# Mutating a minibinder against a Panacea domain protein

Target, an antitoxin SocA-like Panacea domain-containing protein from Bacillales: MDIFSAAKYFLSKVDEEEGVLITHLKLQKIVYYAQAWYLAIYGRRLFEDKQFEAWAHGPVNPELFQVYRGYGYQPIPFPEDFDPTDYSRGEKDYLDQIWSLYGRFDAKYLEALTHKEEPWLSTRGDLPEGARCDTPISDDLMTEYYGGLVEDE

Starting minibinder, 89 residues: MITPAEAVRYRRRFERRGRGDPRYDRLKEELARYRDSRDDAEAEEALRRVAEAYRALGRPVSEEDLRAIAVFAGGNPDFVRRARELLAQ

A model of the two together, with the target as the first chain:
């Protein structure tokens, strides 16, 4: 799946009247969890050619960062060109599953959550808190950690 | 709607049951066609093929087992209802 299409799908949840707002940092974390859980469930990447790097504020895809960096810390608006017919049933259902789990949390909560999880921690290694890091978080780390949260039978 | 943790469990169950069995490989392929459908005609045809592949397993029809294979159909909440209707004929 295209990462920018997935990001747009999450941004389609923006509803200012209901108080649903998505900042760039929040978008990055939810898109990261979409990739991470897809690896744990299906054993392959959701975004085949994309990686998430272990930045100081949690996992970030650099290409997605470049697209949305202009909003700074401000909420990203609803995408006016959003068309639900651009998505398959499976794409919508999967992204809705991820949203149902993480969409209620603000960016700081999600950042803190990723900071407690092995994929980000192990990739940071002994780096000081706040240090710059562009090391990709490995597929194996995501697969093992999130799959390991699930009890066997 | 299933959770990601439930989806991991259901995928593991499917892999255990279907290890070395081409009928489960075919069922997975037909579920993927339903998952990837973009219009109702494609979805209905794929769903009929899913029902045929499921019957070939020789398993009883149960909501729990249909809910478990819904992981490969994208977890669509209507999948279980529609599949049960077709399997009941």

The target's site was mostly helical, with a hydrophobic patch around W37, I41 and Y42, a more polar stretch from D86 to L101, and an acidic tail ending at E153. The binder's first helix lay on the patch, while its loops reached the target's R89, D93 and Q97.

All structures and binding changes here were computed from predicted interfaces, and none was measured. Each mutant was built on and compared with the template, the best design up to that point.

## R to K at position 11, R to A at position 38, N to L at position 76

These mutations made predicted binding weaker, and the template was kept. The binder's R11 had hydrogen-bonded to the backbone of target I41, its R38 had formed a salt bridge with target E91, and its N76 had touched target D93. The mutant could not be placed reliably, leaving the cause unresolved.

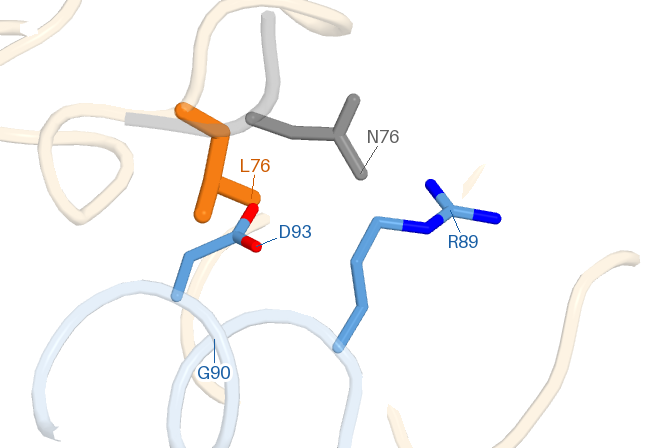
N to L at position 76 near target R89, G90 and D93, with the old side chain gray, the new one orange and target residues blue. These views use one predicted model apiece and draw its polar contacts as dashes; only those that persist from model to model count as bonds in the text.

## M to K at position 1

Were the binder to take on this mutation, the predicted result would be a loss of binding, so it was dropped. Its terminal M1 had rested against target D96 and Q97. Lysine might have complemented the aspartate, but no trustworthy complex emerged to explain the result.

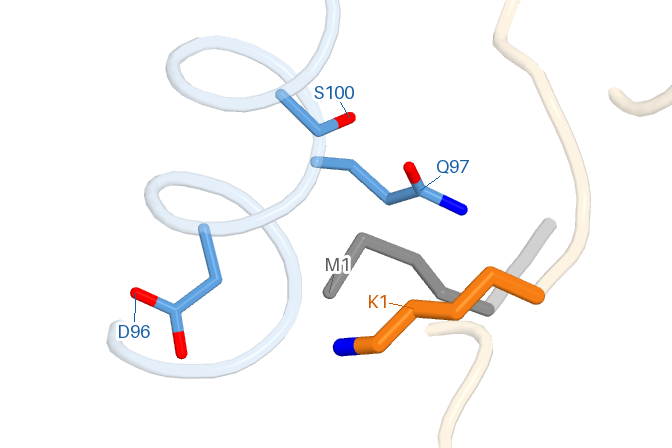
M to K at position 1, beside target D96, Q97 and S100.

## A to E at position 5, R to M at position 11, D to S at position 39

In the computational screen, this trio was predicted to strengthen binding, and it became the template. In the binder's first helix, E5 lay against target W37 and V150, which alanine had only grazed. M11 gave up arginine's hydrogen bond but touched target Y42 as well as I41, plausibly suiting that nonpolar surface. The binder's S39 brushed target R89. No mutation could be credited alone.

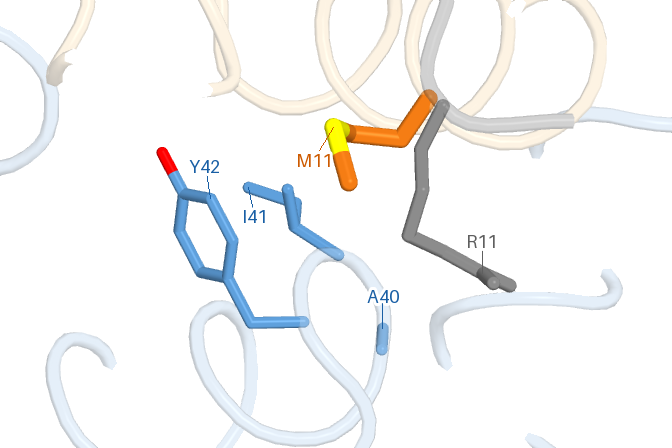
R to M at position 11, with target A40, I41 and Y42.

## R to W at position 35, V to I at position 80

With this pair, modelled binding got better, and both mutations were carried forward. In the binder's second helix, R35 had sat near the like-charged target R44. Tryptophan kept the backbone hydrogen bonds to target S88 and G90 and added packing against Y38, Y42 and Y94. Trading repulsion for aromatic contact was the likely benefit, since binder position 80 made no lasting contact either way.

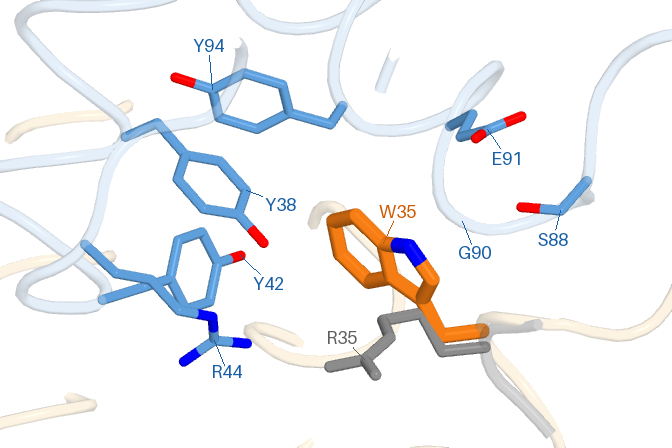
R to W at position 35, among target Y38, Y42, R44, G90 and Y94.

## E to A at position 5, R to D at position 13

In predicted binding, this mutant was inferior to the template and was discarded. Restoring alanine loosened the contact with target W37 and V150. The binder's R13 had formed a salt bridge with target E153, which aspartate could not replace. Either loss could have mattered.

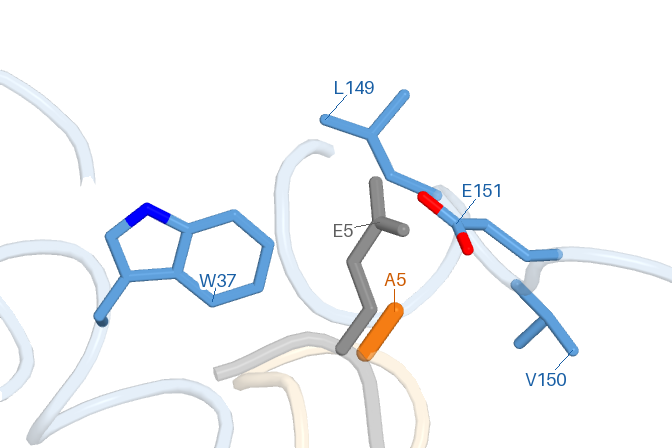
E to A at position 5, next to target W37, L149 and V150.

## R to E at position 9, G to E at position 74

These mutations made computed binding much weaker and were not retained. The binder's R9 had touched target E153, and its loop residue G74 had skimmed target D93, Y94 and Q97. Both changes put acid near acid, suggesting repulsion, although the complex was too uncertain to confirm it.

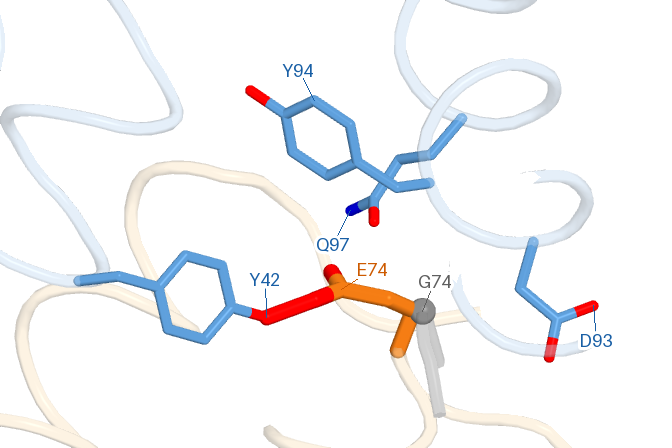
G to E at position 74, near target D93, Y94 and Q97.

## R to N at position 16, A to V at position 43

Adopting this pair would be expected to cost binding, so the template stood. Asparagine lost the salt bridge between the binder's first helix and target E153. In the third helix, valine touched target R89 just as alanine had, making the lost charge pair the more visible explanation.

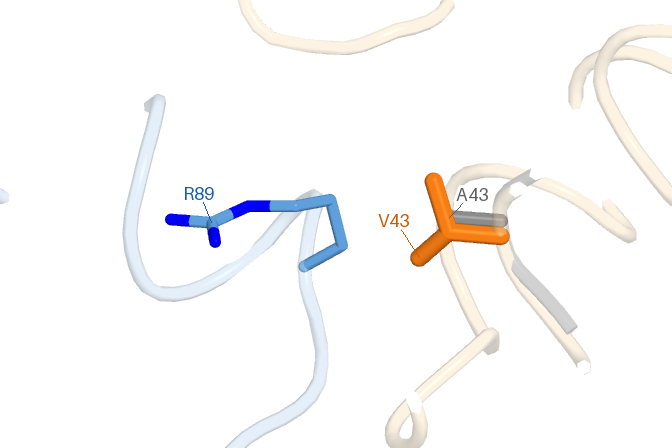
A to V at position 43, beside target R89.

## P to F at position 4, W to A at position 35

The screen predicted that these mutations would greatly weaken binding, and they were set aside. The binder's F4 kept proline's contacts and reached further, to target I41, Y94 and I98. Its A35 retained the backbone hydrogen bonds but lost tryptophan's packing against the target tyrosines. That loss probably dominated, though phenylalanine was never tested alone.

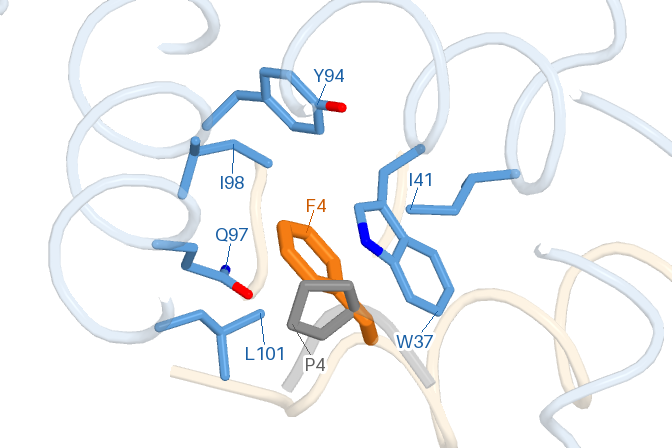
P to F at position 4, among target W37, I41, Y94, Q97, I98 and L101.

## V to A at position 8, R to A at position 9

When it came to these two alanines, predicted binding got much worse, and the template remained. The binder's V8 had nestled among target W37, A40, I41 and V150, a pocket alanine seemed too small to fill. Binder position 9 also exchanged its contact with target E153 for one with V150.

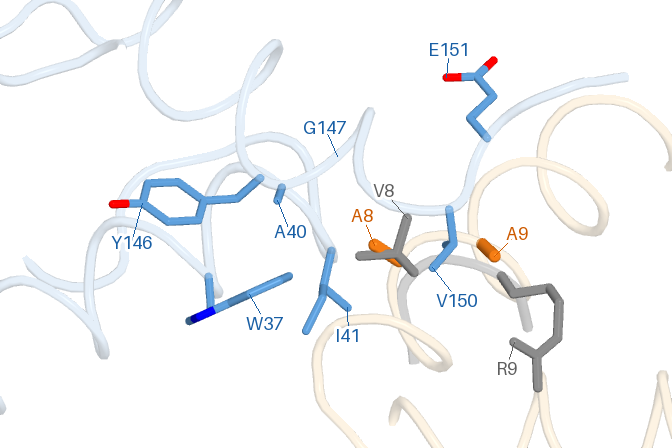
V to A at position 8 and R to A at position 9, with target W37, A40, I41 and V150.

## S to G at position 37

This mutation left the binder far inferior to the template in modelled binding and was dropped. The backbone hydrogen bond to target R89 survived, so local contacts did not explain the result. Glycine may have loosened the loop, and the binder's distant N terminus lost contacts with target D96 and Q97.

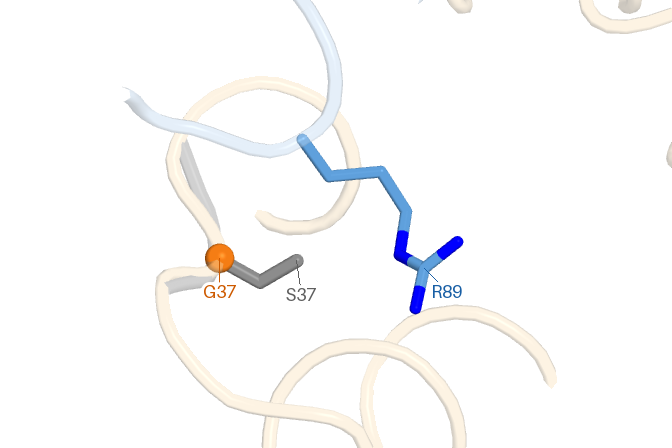
S to G at position 37, beside target R89.

## G to S at position 74

This mutation made predicted binding stronger and entered the template. Where glycine had hardly reached the target, serine lay against D93 and Q97 and hydrogen-bonded to the backbone of Y94. A small, neutral hydroxyl side chain apparently fitted the gap.

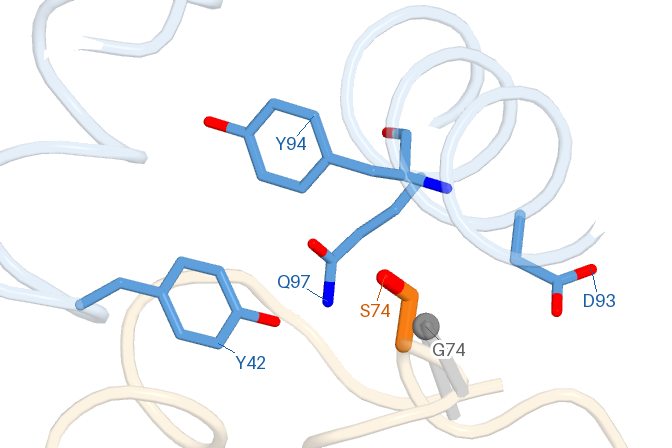
G to S at position 74, with target D93, Y94 and Q97.

## S to D at position 74

Taking on aspartate would bring a large predicted loss of binding, so serine stayed. Aspartate hydrogen-bonded to target Q97 but lost the bond to Y94, and the binder's N76 let go of target D93. Negative charge beside D93 was a plausible cause, consistent with the earlier glutamate mutant.

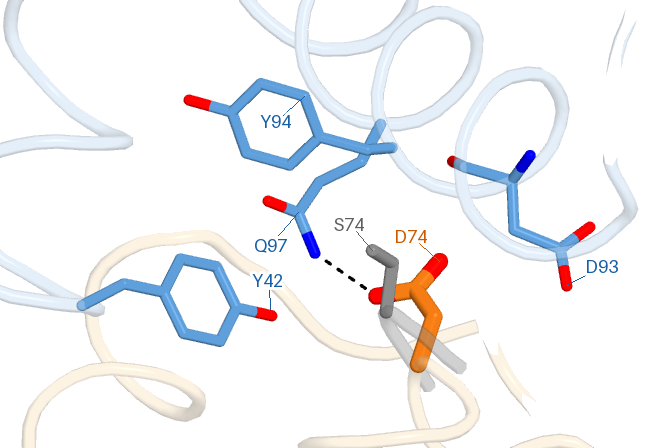
S to D at position 74, near target D93, Y94 and Q97.

## R to E at position 12

In the screen, this charge reversal was predicted to weaken binding, and it was not kept. The binder's R12 had hydrogen-bonded to the backbone of target G147, whereas glutamate found no stable partner. The salt bridge from binder R16 to target E153 also disappeared, suggesting that the acidic tail preferred a positive helix face.

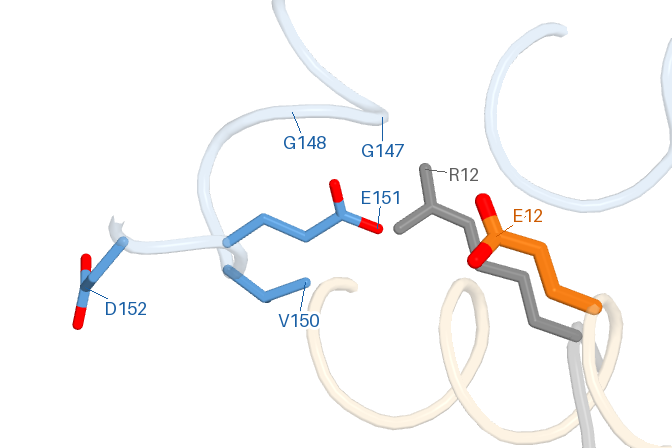
R to E at position 12, near target G147, V150, E151 and D152.

## S to I at position 37, A to M at position 73

With these mutations, computed binding got far worse, leaving the template unchanged. Like glycine, the binder's I37 preserved the backbone bond to target R89, hinting that serine mattered for loop shape instead. Its M73 lost alanine's faint contact with target D93. The two effects could not be separated.

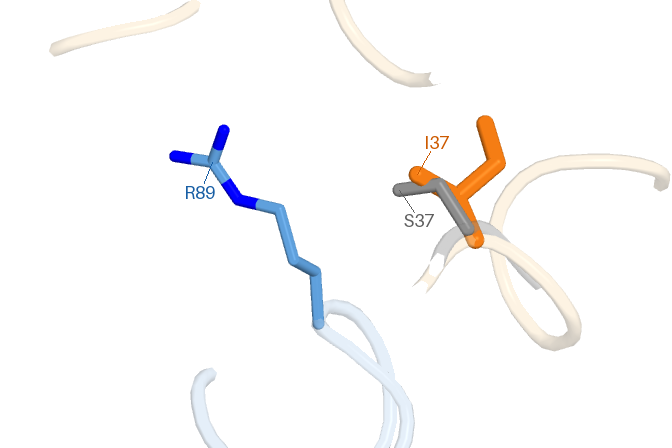
S to I at position 37, next to target R89.

## I to V at position 2, D to N at position 36, N to L at position 76

In predicted binding, this mutant fell far below the template and was discarded. The binder's V2 lost the backbone hydrogen bond to target Q97, while its N36 grazed target S88 as aspartate had. Leucine, lacking asparagine's amide, lost the hydrogen bond and packing with target D93, and binder S74 lost its bond to target Y94. No single cause was isolated.

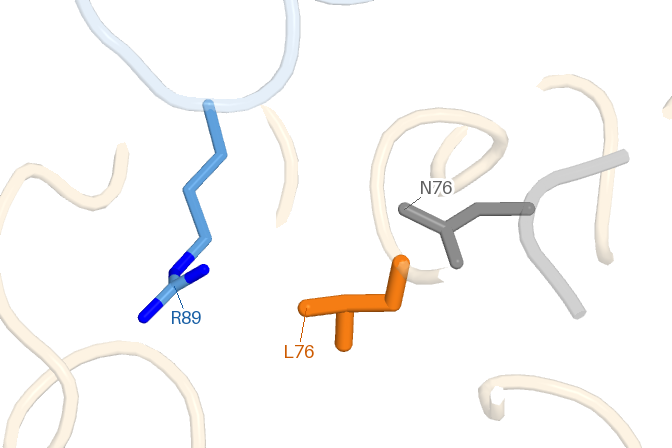
N to L at position 76, with target R89 and the old binder overlaid on the new pose.

## The final design

The best design carried E5, M11, W35, S39, S74 and I80. It had a confidently modelled interface and was predicted to bind far better than the start.

Final sequence: MITPEEAVRYMRRFERRGRGDPRYDRLKEELARYWDSRSDAEAEEALRRVAEAYRALGRPVSEEDLRAIAVFASGNPDFIRRARELLAQ

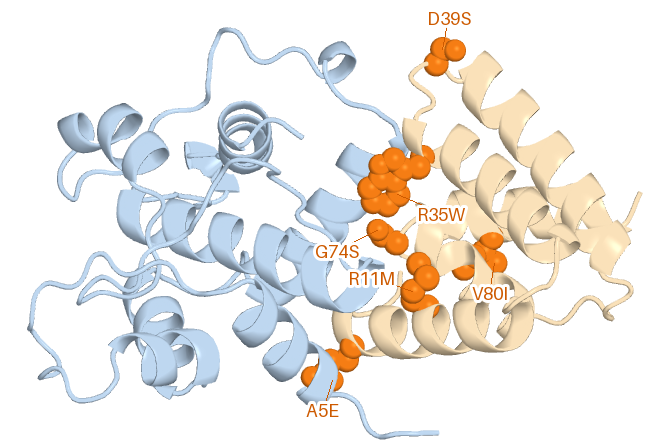
The final complex, with the target pale blue, the binder pale orange and side chains that differ from the start as orange spheres.

## What the target wanted

The predictions favored a first helix that covered the target's W37, I41 and V150, with binder V8 central and P4, E5 and M11 around it. They also favored arginines at binder positions 12 and 16, facing the acidic tail, and a large aromatic at 35 against target Y38, Y42 and Y94. In the loops they favored serine at 37 by target R89, serine at 74 by target Y94, and probably asparagine at 76 by target D93.

They disfavored acids near the target's tail or D93, replacing binder S37, and lysine at position 1. Shrinking binder V8 or W35 also looked costly, though each was tried only alongside another mutation.